Designing a nanobody against the UPF0102 protein FP828_01790

A surface that mixes charged and nonpolar side chains sets a binder two tasks at once. Its nonpolar groups must be covered closely enough to exclude water, while any charge that loses water needs a polar partner in return. The site on the bacterial UPF0102 protein FP828_01790 posed this problem, with lysine and arginine lying among isoleucine and methionine on a helix, and further charged and nonpolar residues nearby.

Target sequence: MVSEKRISGNLAEDKACSFLEEQGFKIICRNFAVRLGEIDIIAADGEELCFIEVKSSKGGFLPPELKVNKIKQRKIIKTASIYMGKEGKSFNSFRFDVIAFDRGEIRYYRDAFTADI

Starting nanobody: EVQLVESGGGVVQPGGSLRLSCAASGFAIENRFIYWYRQAAGIERELIASIYLAGLTFYVKSVKGRFTISRDNSENTMYLQMNSLRAEDTGLYYCATQPIYDDDDDDNRHWGQGTLVTVSS

Folding the sequences together gives this model.
């Protein structure tokens, strides 16, 4: 378990974390998983808690909306709610973001989908 | 014996309101995900509203702003407040719950018979 973060071996996630740190984010957790689903990156943007999905595109064409499909969105939301309930962390707000890689270009989509409180 | 019993459906004019209830027995709804589904004739049952943990909710676009999902743990009851009803809201409405640690097939949820909502003159 000690090297589990490095064993996941996801180069896109490594690059995404570096990008986020350059933007001033603090990485809290990678690959948070429960039976219901998983979240690639959990990070703090100041007082805001960010649940971040990392996507890689091999076709060179990004979908027009660049959306996580509805089923995946619901799994991420469920997983995030478990994280927030169990960790008891005190954040002022939260959001769901997507980082996409397309032929080496990084694209960051803030508030890619929403859940309400 | 685990049961979910939906009630509160009826016939209402467009623009009207209804409040659906879902009474749970045989288990506590506390610390569970809470769902409302609807099924129009000839269409698959669709999820329309959810309560997750830590106060998170989700609504499909067609009902957001008009419907409100809620729960009362002390009454072991879930609710769906439906306002500004439209003809396309007509259908059979079902509640469901899910334990937070259960990742198995969502179709294994306990279902009642549903409560019918008809929006017409």
């Amino acid at each position: 378990m000690v090297s589990e973060k490095r064993i996941s071996g996801n180069l896109a996630e490594d690059k995404a974390c570096s990008f986020l740190e350059e933007q001033g984010f603090k990485i809290i957790c990678r690959n948070f998983a429960v039976r219901l689903g998983e979240i690639d990156i959990i990070a703090a943007d100041g007082e805001e808690l960010c649940f971040i999905e990392v996507k890689s595109s091999k076709g060179g064409f990004l979908p027009p909306e660049l959306k996580v499909n509805k089923i995946k969105q619901r799994k991420i939301i469920k997983t995030a709610s478990i994280y927030m309930g169990k960790e008891g962390k005190s954040f002022n707000s939260f959001r769901f973001d997507v980082i996409a890689f397309d032929r080496g270009e990084i694209r960051y989509y803030r508030d890619a989908f929403t859940a309400d409180i | 014996e685990v049961q979910l019993v939906e009630s509160g459906g009826g016939v209402v004019q467009p623009g009207g309101s209804l409040r659906l209830s879902c009474a749970a027995s045989g288990f506590a709804i506390e610390n569970r995900f809470i769902y409302w589904y609807r099924q129009a004739a000839g269409i698959e049952r669709e999820l329309i509203a959810s309560i997750y943990l830590a106060g998170l909710t989700f609504y499909v676009k067609s009902v957001k702003g008009r419907f409100t999902i809620s729960r009362d743990n002390s009454e072991n009851t879930m609710y769906l407040q439906m306002n500004s009803l439209r003809a396309e809201d007509t259908g059979l409405y079902y509640c469901a719950t899910q334990p937070i640690y259960d990742d198995d097939d969502d179709d294994n949820r306990h279902w009642g018979q549903g409560t019918l909502v008809t929006v017409s003159s």

All structures and outcomes described here were computed, and none was measured. Residues are numbered sequentially along each chain, without an antibody numbering scheme. Every substitution was made in the binder, and each design was compared with the baseline, the best design up to that point.

In the starting model, the binder's Phe33 and Tyr35 in CDR1 and Tyr52, Leu53, Ala54 and Leu56 in CDR2 lay against the target helix. Target Lys78 formed hydrogen bonds with binder Tyr35 and Gln98, while target Asp116 paired with Lys64 of the binder framework.

After the substitutions Leu56 to Ile in CDR2 and Asp102 to Ser in CDR3, the binder was predicted to hold the target more tightly than the starting design did. Ile56 rested on target Ser81, Met84 and Phe94, just as leucine had. Asp102 had grazed target Leu36, and serine grazed Arg35 as well. Isoleucine branches closer to the backbone and may have fitted this largely nonpolar patch better, but such similar contacts did not explain the gain. Both substitutions entered the baseline.

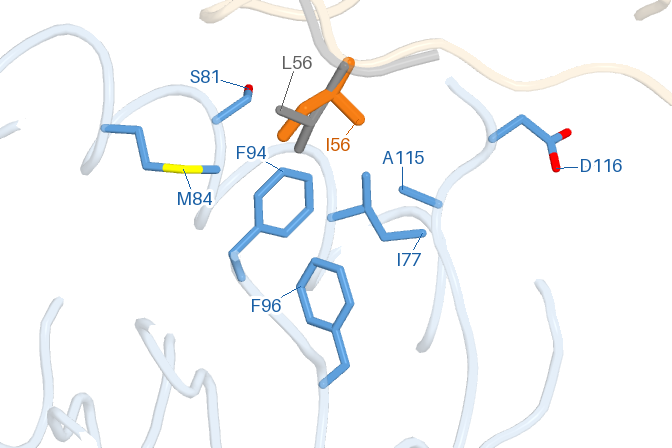
Leu56 to Ile beside target Ser81, Met84 and Phe94, with the old side chain in gray, the new one in orange and target residues in blue. Dashes in these pictures mark polar contacts in a single prediction; the description keeps to bonds found in a majority of the models.

The next design combined Tyr59 to His in CDR2 with Arg109 to Glu in CDR3, and the computed verdict was neutral for binding. Histidine formed a hydrogen bond with target Asp116, which tyrosine had only brushed. Glutamate removed a positive charge near target Lys78 but found no lasting partner. Meanwhile, binder Tyr35 lost its packing against target Lys78, and binder Asp104 lost its packing against target Leu36 and Lys75, so gains and losses may have cancelled. The baseline was unchanged.

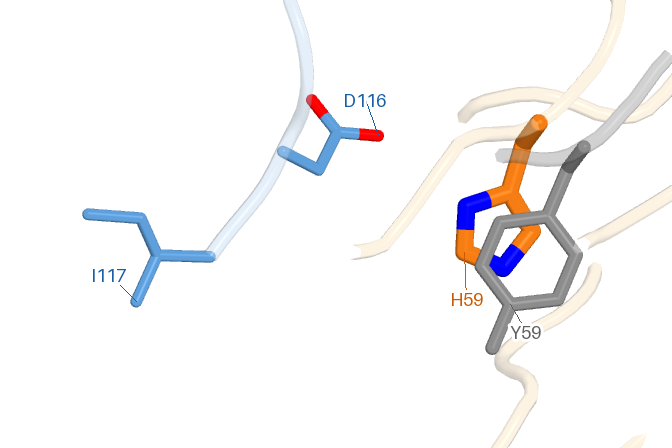
Tyr59 to His beside target Asp116 and Ile117.

Under Phe58 to Tyr in CDR2 and Asp103 to Thr in CDR3, the modelled interface became weaker, and neither was kept. In the baseline, Phe58 lay against target Arg74, and Asp103 formed a salt bridge with target Arg35. Threonine cannot supply that charge, and tyrosine adds a hydroxyl that needs room. Either could have mattered, but the design could not be placed reliably on the target.

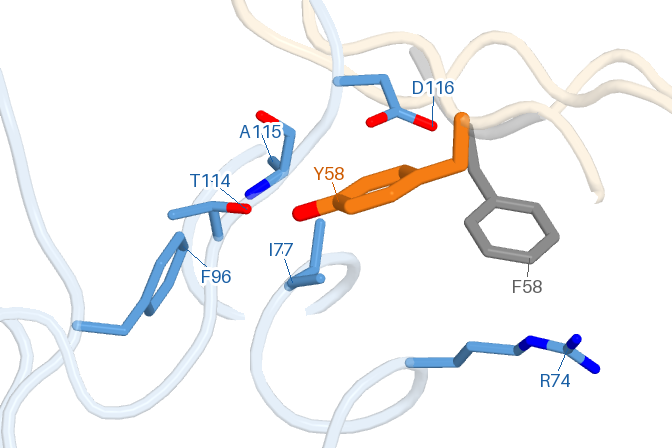
Phe58 to Tyr, overlaid on the baseline pose near target Arg74, Ile77 and Asp116.

In this binder, Phe33 to Ser in CDR1 and Leu53 to Ser in CDR2 greatly reduced predicted binding. Phe33 had covered target Leu36, Lys78 and Ile82, and Leu53 had lain against target Ser81 and Ile82. No dependable bound structure emerged, but small polar serines would probably leave much of this nonpolar surface uncovered. The pair was discarded.

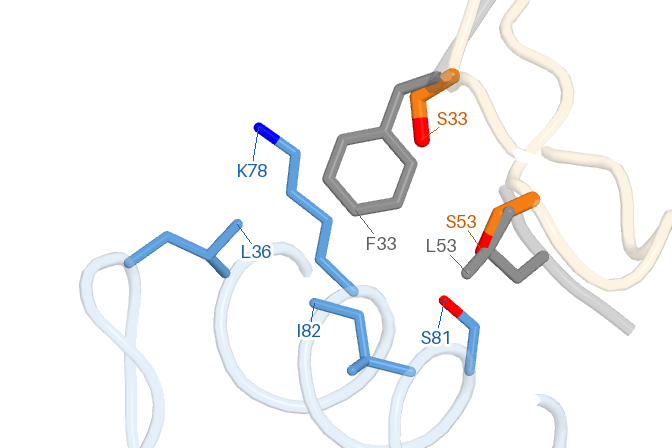
Phe33 to Ser and Leu53 to Ser, overlaid on the baseline pose with target Leu36, Lys78, Ser81 and Ile82.

After Tyr52 to Leu in CDR2 and Asp104 to Phe in CDR3, the binder was expected to hold the target far more loosely than the baseline, which was retained. Tyr52 had pressed against target Ile77 and Lys78. Asp104 had touched target Leu36 and Lys75 and formed a salt bridge with Lys78. The new contacts were uncertain, but removing both an aromatic ring and a countercharge from around one lysine was a plausible cause.

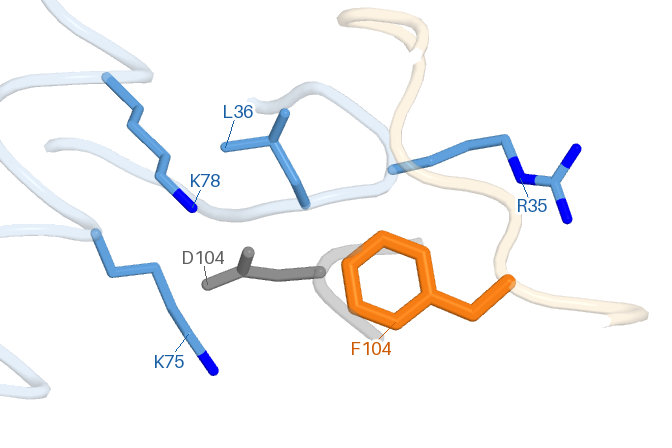
Asp104 to Phe, overlaid on the baseline pose with target Arg35, Leu36, Lys75 and Lys78.

A design carrying Tyr59 to Phe in CDR2 and Ser102 to Arg in CDR3 was computed to be destabilizing for binding and was dropped. Tyr59 had made only glancing contact with target Asp116, as had Ser102 with target Arg35 and Leu36. The added arginine may have been repelled by target Arg35, although there was no trustworthy model of the complex to confirm this.

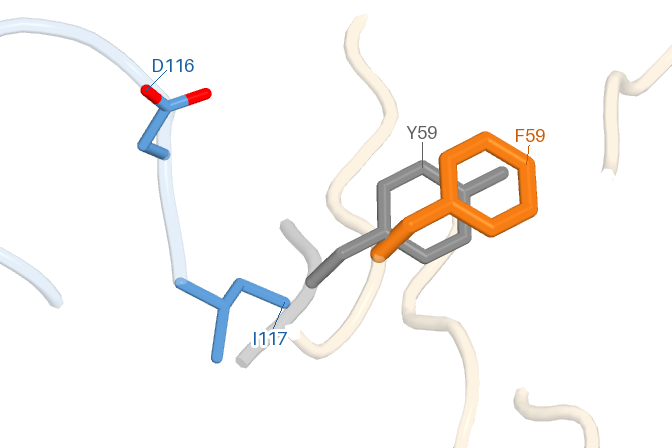
Tyr59 to Phe beside target Asp116 and Ile117.

Under Tyr35 to Leu in CDR1, Ile56 to His in CDR2 and Ile100 to Tyr in CDR3, the predicted interface became much weaker. Leucine could not replace the hydrogen bond from Tyr35 to target Lys78. Histidine put a polar ring where Ile56 had met target Met84 and Phe94, and tyrosine added bulk where Ile100 had met target Ile82. With the bound arrangement unresolved, any of them might have been responsible, and none was kept.

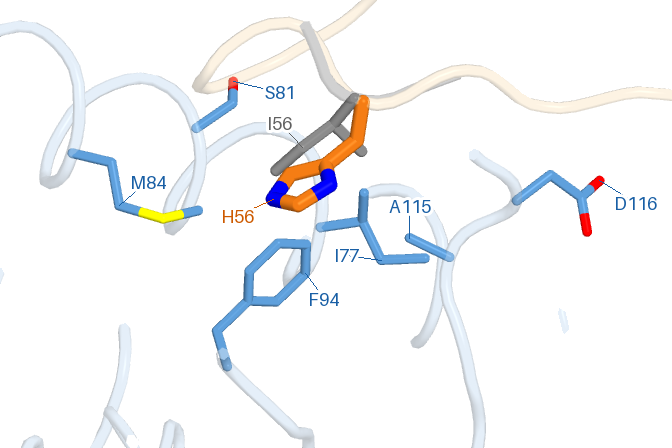
Ile56 to His, overlaid on the baseline pose near target Ser81, Met84 and Phe94.

Phe33 to Tyr in CDR1, together with Tyr52 to Val in CDR2, sharply reduced computed binding, and the baseline stood. Valine was probably too short to reach across target Ile77 and Lys78 as Tyr52 had. The new hydroxyl at position 33 may also have been unwelcome near target Leu36 and Ile82. Neither idea could be checked, because the binder's placement was uncertain.

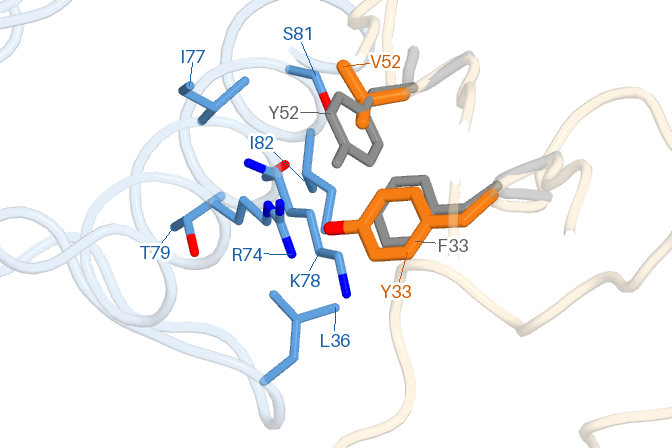
Phe33 to Tyr and Tyr52 to Val, overlaid on the baseline pose near target Leu36, Ile77, Lys78 and Ile82.

After Leu53 to Lys in CDR2 and Ser102 to Gly in CDR3, the predicted hold on the target was far looser than the baseline's. Leu53 had contacted target Ser81 and Ile82, whereas Ser102 had only skimmed target Arg35 and Leu36. No convincing complex was obtained. A positive charge on a nonpolar part of an already basic helix was a likely burden, though glycine could also have loosened CDR3. Both were set aside.

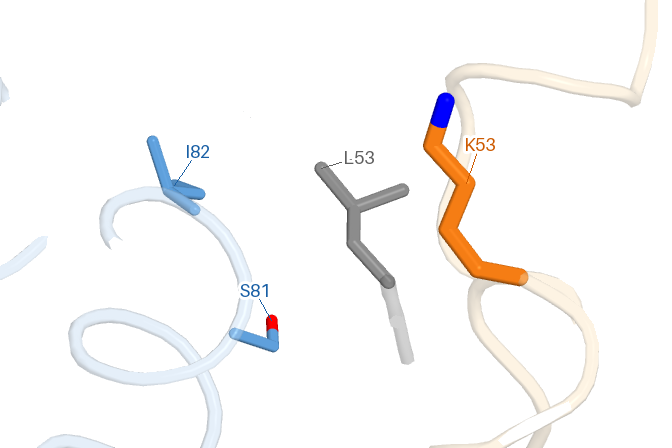
Leu53 to Lys, overlaid on the baseline pose with target Ser81 and Ile82.

For Ile56 to Leu and Phe58 to Leu in CDR2, with Tyr101 to Leu in CDR3, the computed verdict was destabilizing for binding. Position 56 returned to its starting residue, position 58 lost the ring that had rested on target Arg74, and position 101 lost one that had scarcely reached target Arg35. The reversal may have given back the earlier gain, but the new contacts could not be established. The baseline remained in place.

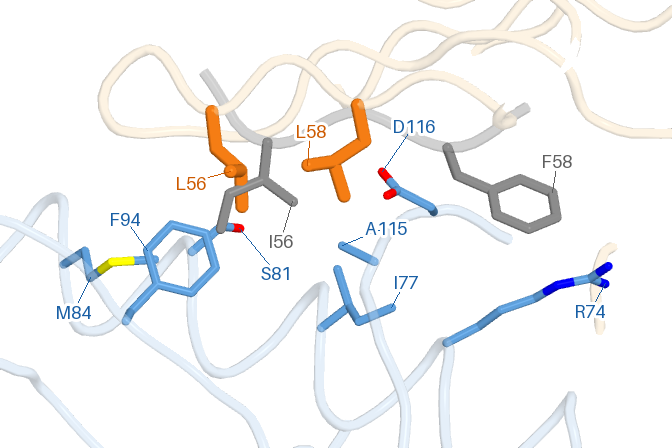
Ile56 to Leu and Phe58 to Leu near target Arg74, Ser81, Met84 and Phe94.

Under Phe58 to Gly in CDR2, with Ile100 to Val and Tyr101 to Asp in CDR3, the modelled interface became much stronger. Val100 still lay on target Ile82, and position 101 still only grazed target Arg35. Gly58, however, gave up the contact with target Arg74 and lightly touched target Ala115, Asp116 and Ile117.

The neighbouring contacts shifted too. Binder Tyr59 gained a hydrogen bond between its backbone and that of target Ile117, and binder framework residues Leu47 and Val60 closed against that isoleucine. Binder Thr57 lost its hydrogen bonds to target Asp116, and binder Tyr35 lost its packing against target Lys78 while keeping the hydrogen bond. Removing the ring may have let the target's C-terminal end settle along the binder, although glycine was never tested alone. All three substitutions entered the baseline.

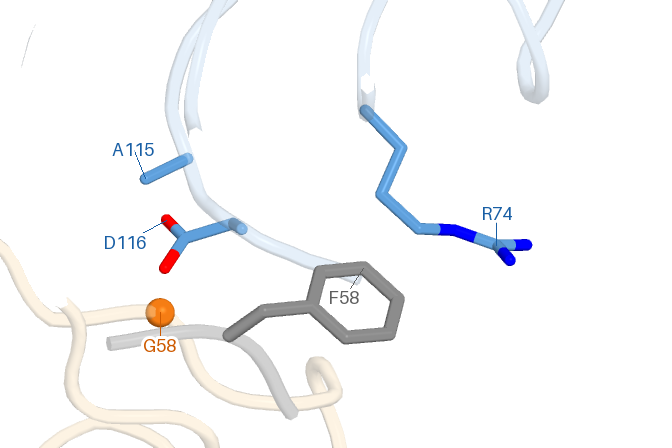
Phe58 to Gly beside target Arg74, Ala115 and Asp116.

In this binder, Ala28 to Thr and Ile34 to Leu, both in CDR1, did not appreciably alter predicted binding. Neither position had a persistent contact with the target before or after, which was consistent with the result. They were not carried forward.

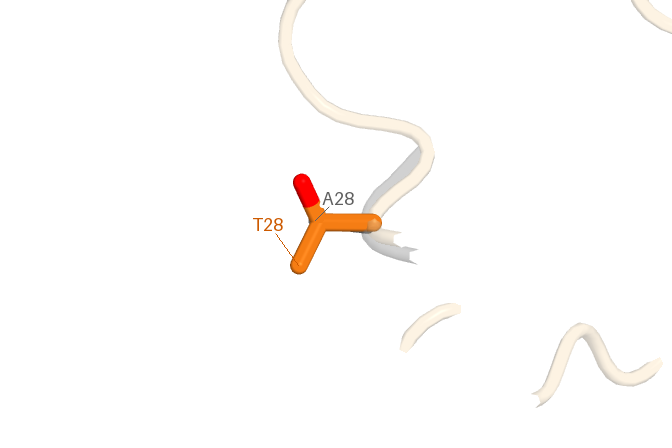
Ala28 to Thr, with no target residue close enough to be drawn.

After Thr57 to Ser in CDR2, with Asp101 to Ser and Asp104 to Glu in CDR3, the binder was predicted to hold on about as tightly as the baseline. Ser57 kept faint contacts with target Ala115 and Asp116, as did Ser101 with target Arg35. The longer Glu104 only brushed target Lys78, giving up the salt bridge and the packing against target Leu36 and Lys75, and binder Phe33 lost its packing against target Ile82. That salt bridge therefore appeared dispensable here. The baseline was kept.

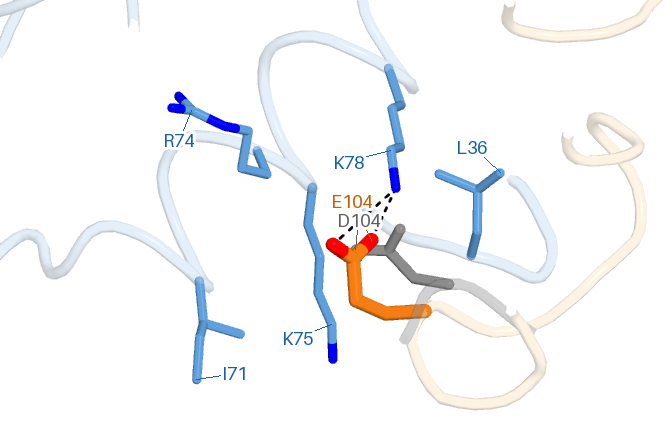
Asp104 to Glu near target Leu36, Lys75 and Lys78.

The combination of Tyr59 to Leu in CDR2 and Gln98 to Asp in CDR3 was computed to be neutral for binding and was not adopted. Leu59 preserved the hydrogen bonds to target Asp116 and Ile117, understandably, since they came from its backbone. The shorter Asp98 lost glutamine's hydrogen bond to target Lys78 and, despite its charge, formed no salt bridge in its place.

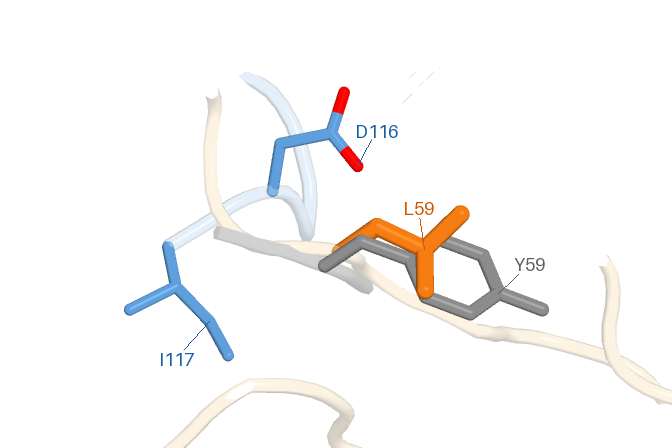
Tyr59 to Leu beside target Asp116 and Ile117.

Under Gly55 to Asn in CDR2, with Asp101 to Tyr and Asn108 to Phe in CDR3, the predicted interface became neither stronger nor weaker. Positions 55 and 108 had no stable target partner in either form, and position 101 continued to graze target Arg35. Restoring tyrosine without evident cost suggested that Asp101 had contributed little to the earlier large gain. The baseline stayed as it was.

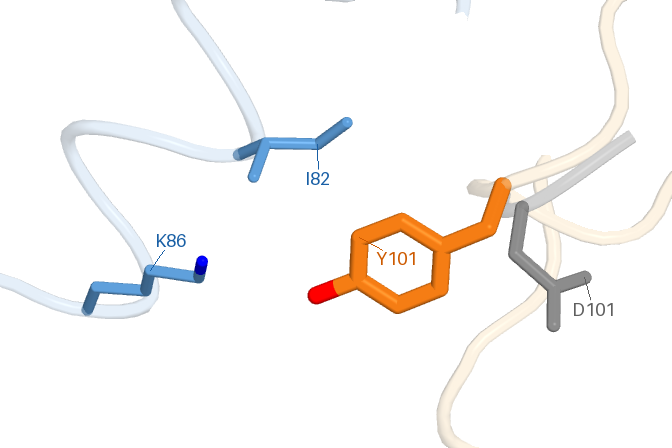
Asp101 to Tyr near target Ile82 and Lys86.

In this binder, Phe33 to Gln and Tyr35 to Gln in CDR1, with Thr57 to Tyr in CDR2, reduced modelled binding. Where Phe33 had covered target Leu36, Lys78 and Ile82, glutamine only skimmed the lysine. Gln35 lost the hydrogen bond to target Lys78, and Tyr57 remained marginal beside target Ala115 and Asp116. Hydrogen bonds from binder Leu53 to target Ser81 and from binder Gln98 to target Lys78 also disappeared. Binder Ile56, Ser102 and Asp104 gained contacts with target Ala80, Lys78 and Arg74, respectively, but these apparently did not make up for the lost rings. The design was discarded.

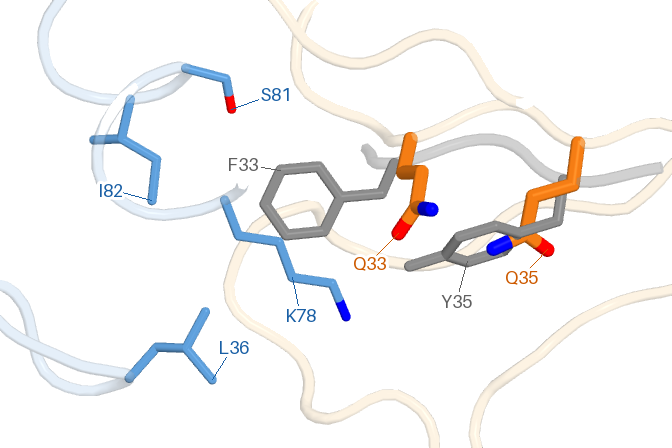
Phe33 to Gln and Tyr35 to Gln with target Leu36, Lys78, Ser81 and Ile82.

After Phe33 to His in CDR1, with Pro99 to Ser and Asp103 to Ser in CDR3, the binder was expected to hold the target far more loosely than the baseline did. Histidine offered target Leu36 and Ile82 a smaller, more polar ring, and Ser103 could not keep the salt bridge to target Arg35. Pro99 had no lasting target contact but may have shaped the loop. The model was too uncertain to show new contacts, and none of these substitutions was retained.

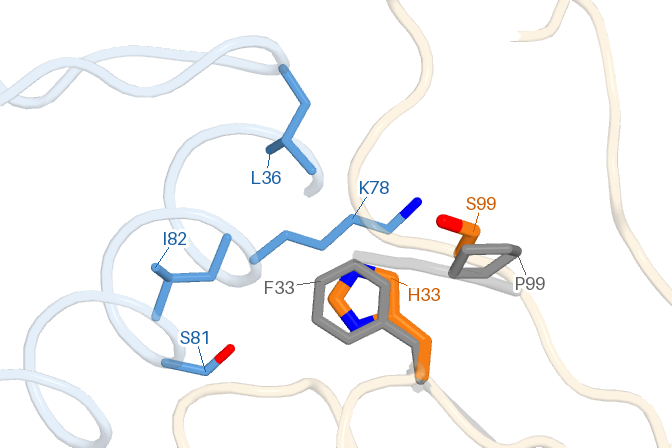
Phe33 to His and Pro99 to Ser, overlaid on the baseline pose with target Leu36, Lys78, Ser81 and Ile82.

The best design overall carried Leu56 to Ile, Phe58 to Gly, Ile100 to Val, Tyr101 to Asp and Asp102 to Ser. Its interface was modelled with confidence, and its predicted binding was far better than that of the starting nanobody.

Final sequence: EVQLVESGGGVVQPGGSLRLSCAASGFAIENRFIYWYRQAAGIERELIASIYLAGITGYVKSVKGRFTISRDNSENTMYLQMNSLRAEDTGLYYCATQPVDSDDDDDNRHWGQGTLVTVSS

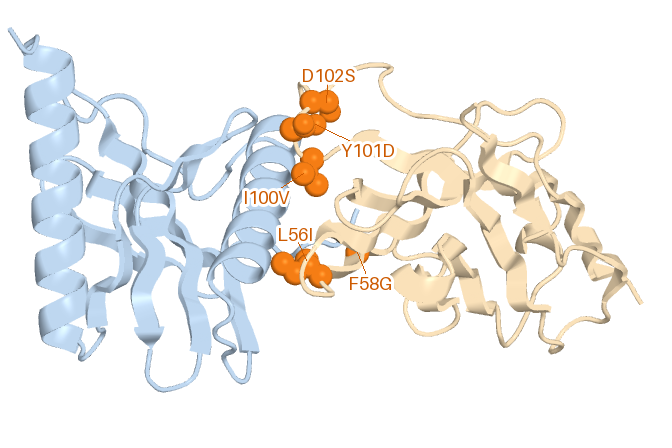
The final complex, with the target in pale blue, the binder in pale orange and the side chains that differ from the start as orange spheres.

The predictions favored a binder that covered the target helix with aromatic and aliphatic side chains: Phe33, Tyr35 and Tyr52 around target Lys78, Leu53 and Val100 on target Ile82, and Ile56 against target Met84 and Phe94. They also favored the arrangement seen with glycine at binder position 58, in which target Ile117 met the backbone of position 59 and the nonpolar Leu47 and Val60. Complementary charges completed the interface, with binder Lys64 at target Asp116, binder Asp103 at target Arg35 and, apparently less critically, binder Asp104 at target Lys78.

Binder positions 59 and 101 tolerated varied side chains. The predictions disfavored designs with more polar residues at 33, 53 or 56, with no ring at 35 or 52, with tyrosine or leucine at 58, or with no acid at 103, although each of those substitutions was tested only alongside others.